Antibody variants against the transcriptional regulator MgsR

The target is the transcriptional regulator MgsR: MTAILYGIKNCDTVKKARRFLENNNINYQFHDFRQEGISTQLITGWCQLTSWENLLNKRSRTYRELADSIKNNINETSIIQLVCEQPTLIKRPVLSYQGQLYIGYSDKEYQEIFSHA

The starting antibody Fv, numbered sequentially along each chain, is: VH: EVQLLESGGGLVQPGGSLRLSCAASGFTFSKYQMSWVRQAPGKGLEWVSSISARGSRTYYADSVKGRFTISRDNSKNTLYLQMNSLRAEDTAVYYCARDEVNDIPGALYMGVWGQGTTVTVSS VL: QAVLTQPASLSASPGASASLTCTLRSGYNVGLFIMYWYQQKPGSPPQYLLRYNLDGSKQQGSGVPSRFSGSKDASANAGILLISGLQSEDEADYYCMILKQRVFVFGGGTKLTVL

A model of the two together, with the target as the first chain:
Amino acid sequence: MTAILYGIKNCDTVKKARRFLENNNINYQFHDFRQEGISTQLITGWCQLTSWENLLNKRSRTYRELADSIKNNINETSIIQLVCEQPTLIKRPVLSYQGQLYIGYSDKEYQEIFSHA
Amino acid sequence: EVQLLESGGGLVQPGGSLRLSCAASGFTFSKYQMSWVRQAPGKGLEWVSSISARGSRTYYADSVKGRFTISRDNSKNTLYLQMNSLRAEDTAVYYCARDEVNDIPGALYMGVWGQGTTVTVSS
Amino acid sequence: QAVLTQPASLSASPGASASLTCTLRSGYNVGLFIMYWYQQKPGSPPQYLLRYNLDGSKQQGSGVPSRFSGSKDASANAGILLISGLQSEDEADYYCMILKQRVFVFGGGTKLTVL
């Protein structure tokens, strides 16, 4: 099963995740949010696996710059359009592997994900 | 070829414990997420618990949280369900299932099922 | 209160079509979910039939005849399993399922009788 890593090419945590995968010879595809965007099907599919609240990066400049009327009315439906228009609203990296979504990067978690049995 | 065989069911009193096992063969067990699904007599299907391929993530239905523990031993190709504090409403056939993963994000379903093992909780 | 509601039973004649509905509770939008279907014959475990994906594409389980198909009815907030050219072996219980935030949720099931 091929891993897919989503994020922004120049983000420090994304660089760390990519370095881990490459150093461990893990076959993976990289999906750059800024170059390829996020389809409605992708984000809606992720909401099958996790909550939209868990995906949303409230610490991003993109989020802080949203109008208060938008911030106060975010819901399961509206988040999909917002993220498709402004992909930097999503936490990064996101790793899709073996039916799981892993949000963010830590050395410990990636070691656990990819350790051989 | 691909087989899942449950065992460990039986009759137990309320408040008791049982440990179910599911022996897997015919596929690379460590690459697949696994689930338990139960079916009470004359009733529908209820998902109980799932565990990731490496065992690092576990998920539980609200009805069993705190009472049931899913685990796996990839060296023995075996899935487990430890059931504690059993109640009459836990009476069911318990199925082991292999979850199928594909290239479509968010698509996850139970594609291979065992024959089930029966748990009866009665005084 | 149930997240997914299915009629308890449905009857149809051999050679006809059966349309099995799976209605989501108010507050859910069928357009936001992949709809999965399972068949269970008496004395047997469930078997995966098919799913109707978010983009409208479909995926049949291995060995599932093309006369089984899925769709959605947005106005009814429901998933639909259509079985055309009904055969006696289609007599079974049918369950819909969705995945929400990693939780599998099944409908109560429909018993299909082929008379």
């Amino acid at each position: 099963m091929t891993a897919i890593l989503y994020g922004i090419k120049n983000c420090d945590t994304v660089k760390k995740a990519r370095r881990f995968l490459e150093n461990n010879n893990i076959n993976y595809q990289f999906h750059d949010f800024r170059q390829e965007g996020i389809s409605t099907q992708l984000i809606t599919g992720w909401c099958q696996l996790t909550s939209w609240e868990n995906l949303l990066n409230k610490r991003s400049r993109t989020y802080r710059e949203l109008a208060d009327s938008i911030k106060n009315n975010i819901n399961e439906t509206s988040i999909i359009q917002l993220v498709c228009e402004q992909p930097t609203l999503i936490k990064r990296p996101v790793l899709s592997y073996q039916g799981q979504l892993y949000i963010g990067y830590s050395d410990k978690e990636y070691q656990e994900i990819f350790s051989h049995a | 070829e691909v087989q899942l065989l449950e065992s460990g069911g039986g009759l137990v009193q309320p408040g008791g414990s049982l440990r179910l096992s599911c022996a897997a063969s015919g596929f690379t067990f460590s690459k697949y997420q696994m689930s338990w699904v139960r079916q009470a007599p004359g009733k529908g299907l209820e998902w109980v618990s799932s565990i990731s391929a490496r065992g690092s993530r576990t998920y539980y239905a609200d009805s069993v949280k705190g009472r049931f523990t899913i685990s796996r031993d990839n060296s023995k190709n075996t899935l487990y369900l430890q059931m504690n504090s059993l109640r009459a409403e836990d009476t069911a056939v318990y199925y082991c299932a292999r979850d199928e993963v594909n290239d479509i994000p968010g698509a996850l379903y139970m594609g291979v099922w065992g024959q089930g093992t029966t748990v009866t909780v009665s005084s | 209160q149930a997240v997914l509601t299915q009629p308890a039973s449905l009857s149809a004649s051999p050679g006809a079509s059966a349309s099995l509905t799976c209605t989501l509770r108010s507050g859910y939008n069928v357009g936001l979910f992949i709809m999965y279907w399972y068949q269970q014959k008496p004395g047997s475990p469930p078997q995966y039939l098919l799913r109707y994906n978010l983009d409208g594409s479909k995926q049949q389980g291995s060995g599932v005849p093309s006369r089984f198909s899925g769709s959605k009815d947005a106005s009814a907030n429901a998933g639909i399993l259509l079985i055309s050219g009904l055969q006696s072996e289609d007599e079974a219980d049918y369950y819909c399922m969705i995945l929400k935030q990693r939780v599998f949720v099944f409908g109560g099931g429909t018993k299909l009788t082929v008379l």

Nothing here is measured: all structures and effects on binding are a model's predictions.

With the starting design as the running best, what does light-chain R102L do?

Result: The candidate scores far below the start. Like arginine, leucine in this CDR-L3 position lies against target L49 and makes a backbone-to-backbone hydrogen bond with target Q48. These unchanged contacts do not explain the drop.

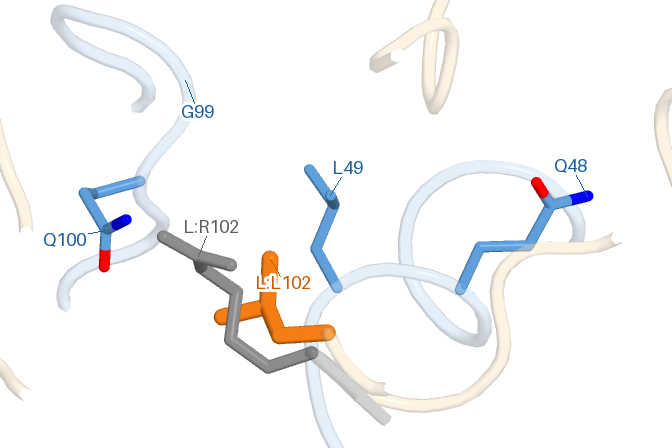
Light-chain R102L beside target Q48 and L49, with the old side chain gray, the new one orange and target residues blue. Throughout, dashed lines are the polar contacts of just the one model drawn; the discussion ignores those that don't recur across predictions.

How do heavy-chain L108Y and light-chain L32Y fare together?

Result: Predicted affinity is far lower. Originally, heavy-chain L108 grazes target L49 and G99, while light-chain L32 rests on target T44 and hydrogen-bonds through its backbone to target Q48. The variant cannot be placed reliably. Either tyrosine may be too bulky, but their effects cannot be separated.

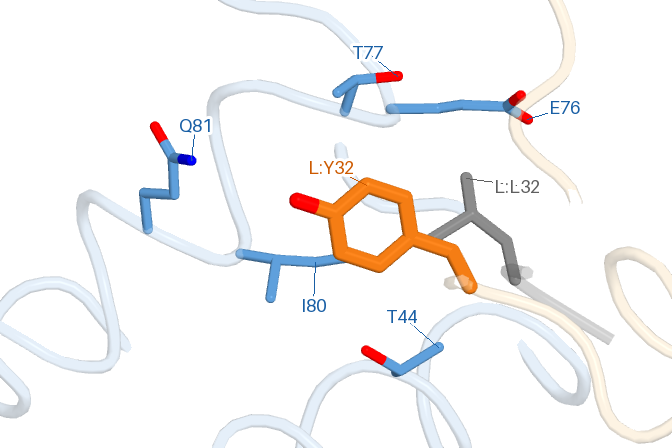
Light-chain L32Y near target T44, E76, T77 and I80.

What follows from light-chain Q101Y, in CDR-L3?

Result: It scores about level with the running best and is not kept. Tyrosine preserves the backbone bond to target Q48 and the packing against target T50 and S51, and adds a hydrogen bond to target E76. That bond may only repay the cost of displacing water.

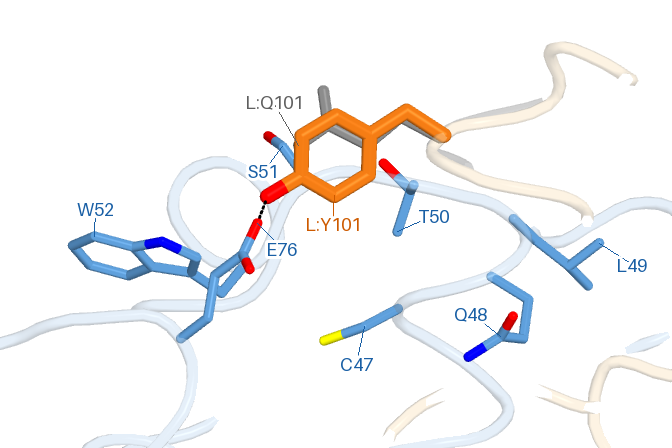
Light-chain Q101Y with target Q48, T50, S51 and E76.

What if heavy-chain N102D and P105E put acidic side chains into CDR-H3?

Result: The pair scores far below the running best. Beforehand, the asparagine brushes target M1 and the proline sits against target L42; afterward, the binding arrangement is uncertain. Exchanging a rigid, nonpolar ring for a flexible, charged group beside leucine is a plausible cause, though P105E is never tested alone.

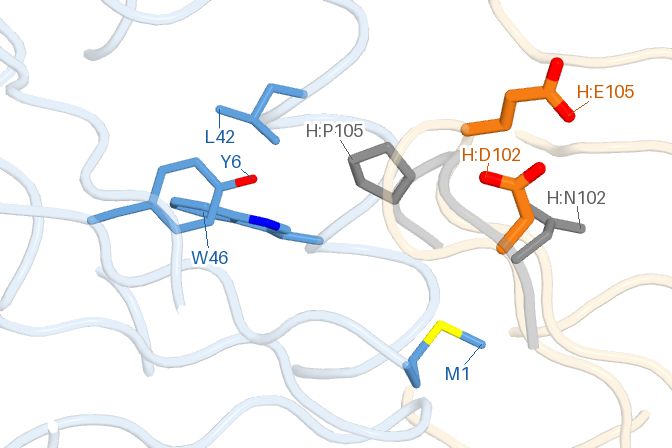
Heavy-chain P105E and N102D, laid onto the earlier design's pose, near target M1 and L42.

How does heavy-chain N102D do alongside light-chain L32G?

Result: Predicted affinity is about unchanged, and neither mutation is kept. The aspartate loses the faint contact with target M1. Glycine in CDR-L1 gives up packing against target T44 but retains the backbone bond to target Q48, which may matter more. N102D is tolerated here, pointing suspicion toward P105E in the previous candidate.

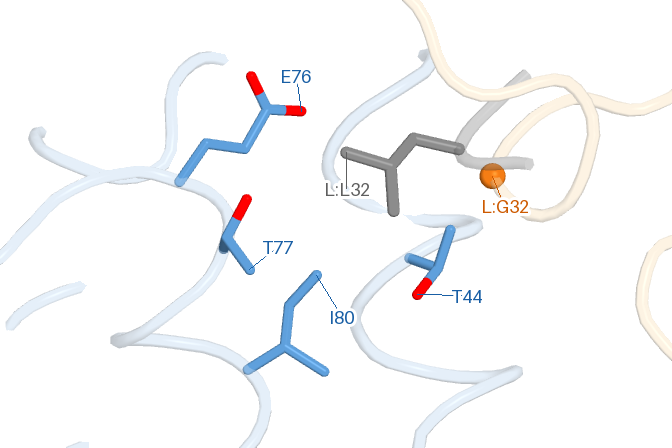
Light-chain L32G near target T44, E76 and I80.

Where does the light-chain pair L54Y and L99N rank?

Result: It scores below the running best. Tyrosine in CDR-L2 extends the contact with target T44 to G45 and Q48, and heavy-chain R54 gains a hydrogen bond to the backbone of target I113. However, asparagine only skims target Q48 and L49, where leucine nestled against Q48, and light-chain L32 loses its packing with target T44. The lost packing may outweigh the gains, but neither mutation is isolated.

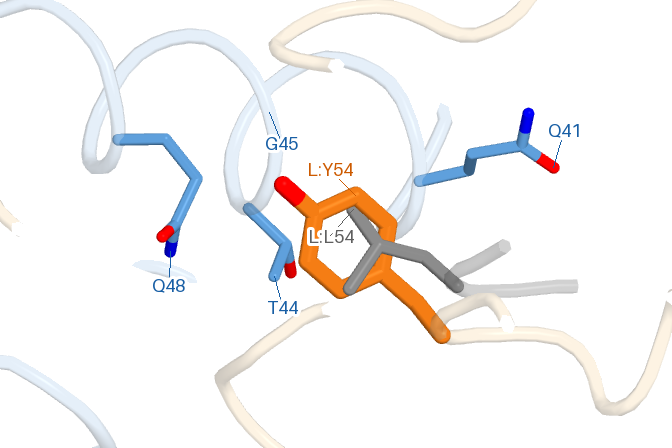
Light-chain L54Y with target T44, G45 and Q48.

What is the effect of light-chain I34T, in CDR-L1?

Result: Predicted affinity is lower. Both side chains make only marginal contact with target Q48, so the interface offers no explanation. The larger, more hydrophobic isoleucine may help support the antibody's own loops.

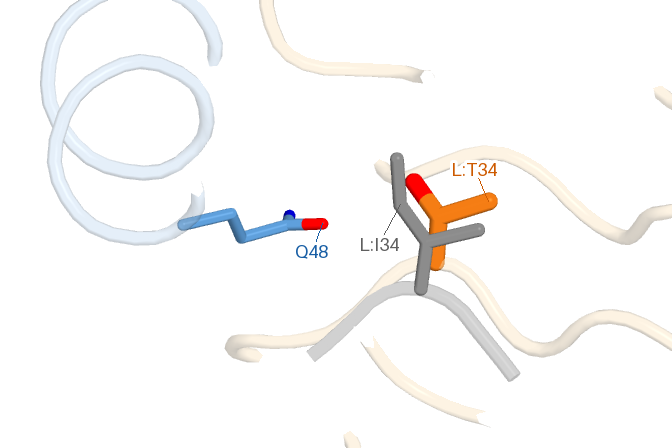
Light-chain I34T beside target Q48.

What happens with light-chain L99W?

Result: This candidate scores far below the running best. Leucine in CDR-L3 fits against target Q48, whereas the tryptophan variant has no dependable predicted placement. The large indole ring may crowd the spot where neighboring antibody backbone groups bond to that glutamine.

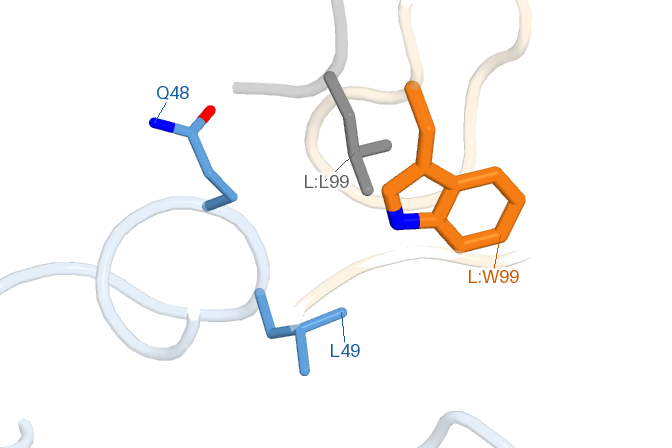
Light-chain L99W near target Q48 and L49.

How does light-chain Q101N compare?

Result: It scores about the same, so the start remains the running best. The shorter amide keeps the backbone bond to target Q48 and contact with target S51 but no longer rests against target T50, suggesting that this last contact contributes little.

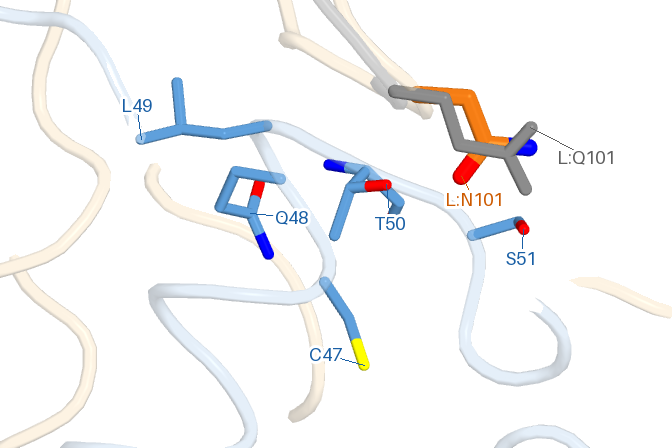
Light-chain Q101N with target Q48, T50 and S51.

What comes of combining heavy-chain R57K with light-chain L99F?

Result: Predicted affinity is far lower. Arginine in CDR-H2 hydrogen-bonds to the backbone of target L101, lies against target Y102 and forms a salt bridge with target E109. Lysine keeps the charge but lacks the flat guanidinium group, and merely grazes target Q100. Phenylalanine contacts target L49 as well as Q48.

Elsewhere, packing appears at target M1, Q98 and Q41 and disappears at target T50. Hydrogen bonds from heavy-chain Q33 to target Q100 and from light-chain L32 to target Q48 are lost. Losing the arginine's network probably hurts, though phenylalanine may share the blame.

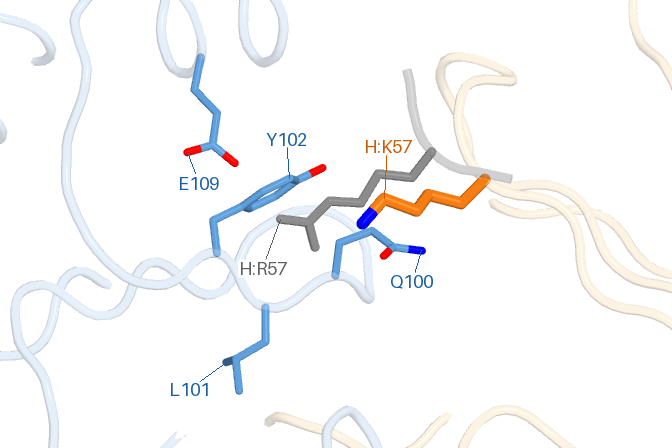
Heavy-chain R57K with target Q100, L101, Y102 and E109.

What does heavy-chain R54S, also in CDR-H2, do?

Result: It scores above the start and becomes the running best. Arginine leans on target I113, while serine only brushes target E112, I113 and H116. Neighboring heavy-chain A53 now settles against target Q98, so the smaller side chain may let the loop seat more comfortably.

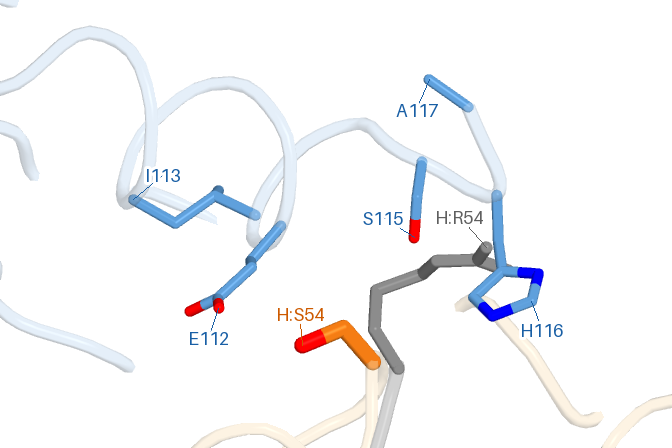
Heavy-chain R54S near target E112, I113 and H116.

On that background, how do heavy-chain S54F and light-chain F33Y fare?

Result: Predicted affinity is lower, and neither is kept. Phenylalanine replaces serine's light contacts with packing against target Q98 and H116. Tyrosine hydrogen-bonds to target E76, where its predecessor only skimmed target Q48. Meanwhile, heavy-chain A53 and Y59 lose their packing with target Q98 and Q100, respectively. This fits a preference for a small residue at heavy-chain 54, although F33Y could contribute.

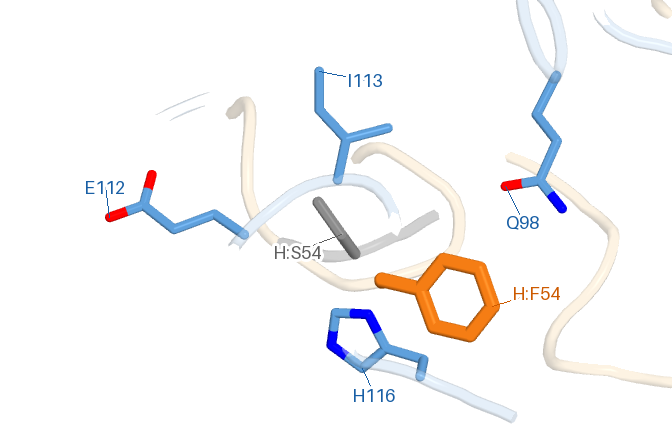
Heavy-chain S54F with target Q98, I113 and H116.

What about heavy-chain S56N with light-chain F33S?

Result: The candidate scores above the running best, and both mutations carry forward. In CDR-H2, asparagine turns a glancing contact with target Y102 into a hydrogen bond. Light-chain position 33 still only brushes target Q48, and heavy-chain V101 loses its packing with target M1. The amide's longer reach may help, but neither mutation can be credited alone.

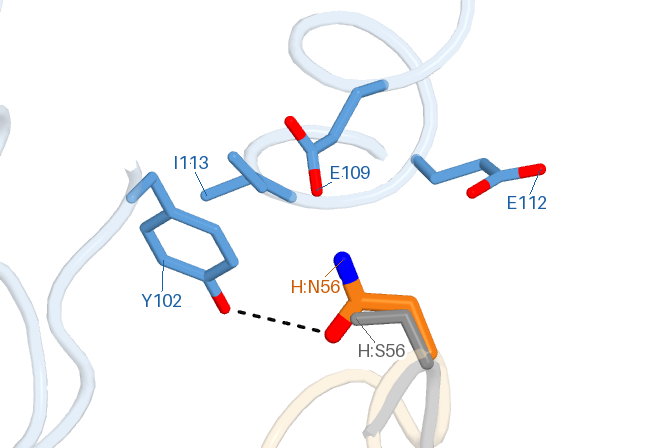
Heavy-chain S56N near target Y102 and E109.

Where does heavy-chain G106Y, in CDR-H3, rank?

Result: It scores below the running best. Glycine lightly contacts target G45, Q48 and L49. Tyrosine presses against target L49, but adjacent heavy-chain P105 loses its seat on target L42. Added bulk, or the loss of glycine's backbone freedom, may shift the loop.

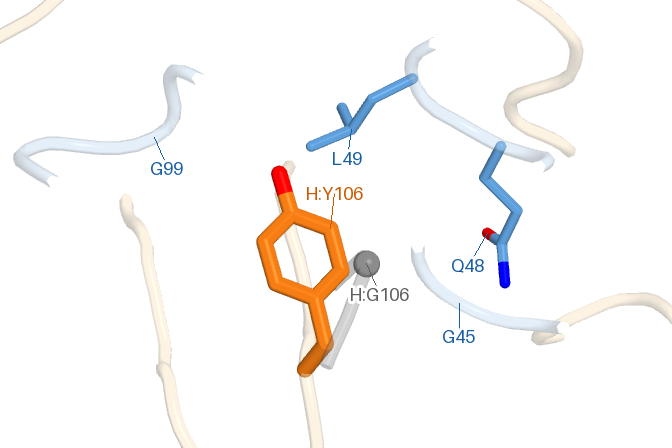
Heavy-chain G106Y with target G45, Q48 and L49.

How does light-chain Q101N behave on the current running best?

Result: Predicted affinity is again about unchanged, and glutamine stays. Both residues make backbone bonds with target C47 and Q48 and lie against target T50 and S51. Asparagine adds a hydrogen bond to the backbone of target S51 without evident benefit, suggesting that this position works mainly through its main chain.

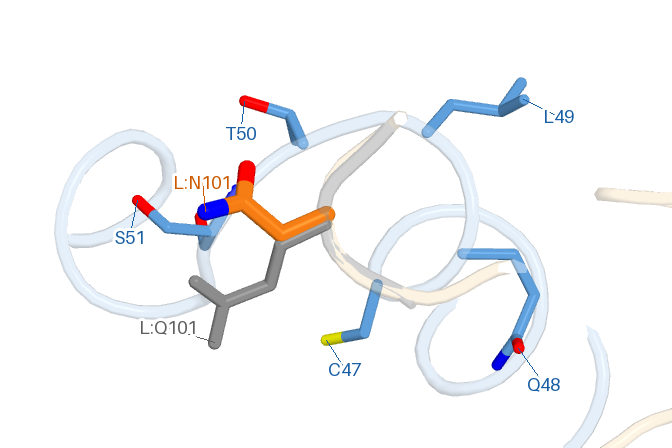
Light-chain Q101N beside target C47, Q48, T50 and S51.

What is the effect of light-chain R102M?

Result: Predicted affinity is higher, and the mutation is kept. Methionine preserves the backbone bond to target Q48 and contact with target L49. Heavy-chain R57 gains a hydrogen bond to target Q100, and heavy-chain V101 returns to target M1. Since leucine scores far lower here, hydrophobicity alone seems insufficient. A long, flexible side chain without early branching may fit better, although the two mutations are tested on different backgrounds.

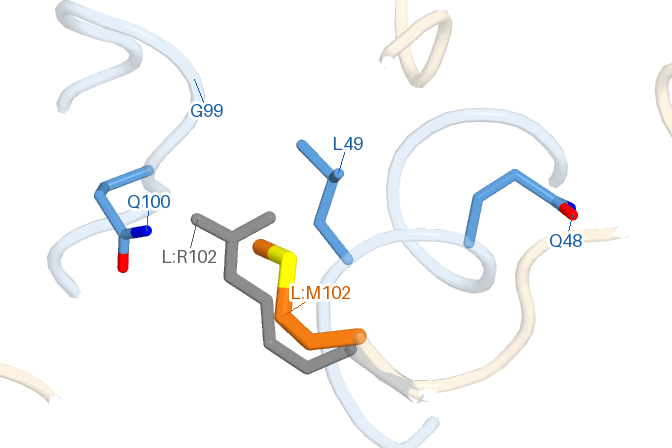
Light-chain R102M near target Q48, L49, G99 and Q100.

The overall best design scores far above the start and carries heavy-chain R54S and S56N with light-chain F33S and R102M: VH: EVQLLESGGGLVQPGGSLRLSCAASGFTFSKYQMSWVRQAPGKGLEWVSSISASGNRTYYADSVKGRFTISRDNSKNTLYLQMNSLRAEDTAVYYCARDEVNDIPGALYMGVWGQGTTVTVSS VL: QAVLTQPASLSASPGASASLTCTLRSGYNVGLSIMYWYQQKPGSPPQYLLRYNLDGSKQQGSGVPSRFSGSKDASANAGILLISGLQSEDEADYYCMILKQMVFVFGGGTKLTVL

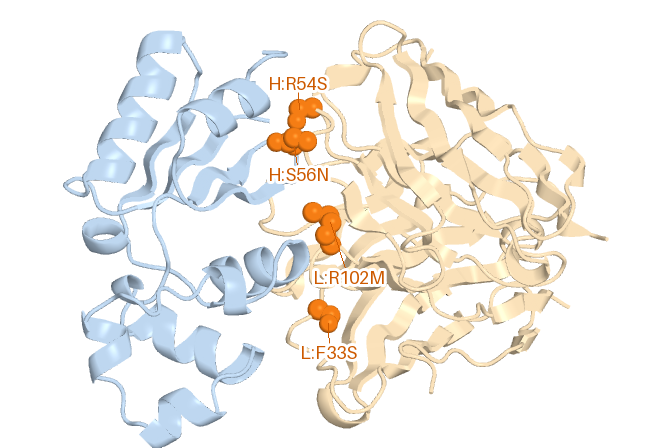
The whole final complex, with the target pale blue, the binder pale orange and side chains that differ from the start as orange spheres.

The predictions favor a binder that holds the helix around target Q48 through backbone hydrogen bonds from light-chain 32, 101 and 102. They prefer leucine at light-chain 99, methionine at 102 and isoleucine at 34, while light-chain 101 accepts glutamine, asparagine or tyrosine. Light-chain K100, never varied, adds a salt bridge to target E76.

Along target Q100 to Y102, the favored design uses heavy-chain R57, which also reaches target E109, supported by hydrogen bonds from heavy-chain Q33 and Y59. The predictions also favor a small residue at heavy-chain 54, heavy-chain N56 paired with light-chain S33, and heavy-chain P105 and G106 left intact near target L42 and L49. They argue against bulky rings at light-chain 99 or heavy-chain 106, leucine at light-chain 102, and new contacts that come at the expense of existing ones.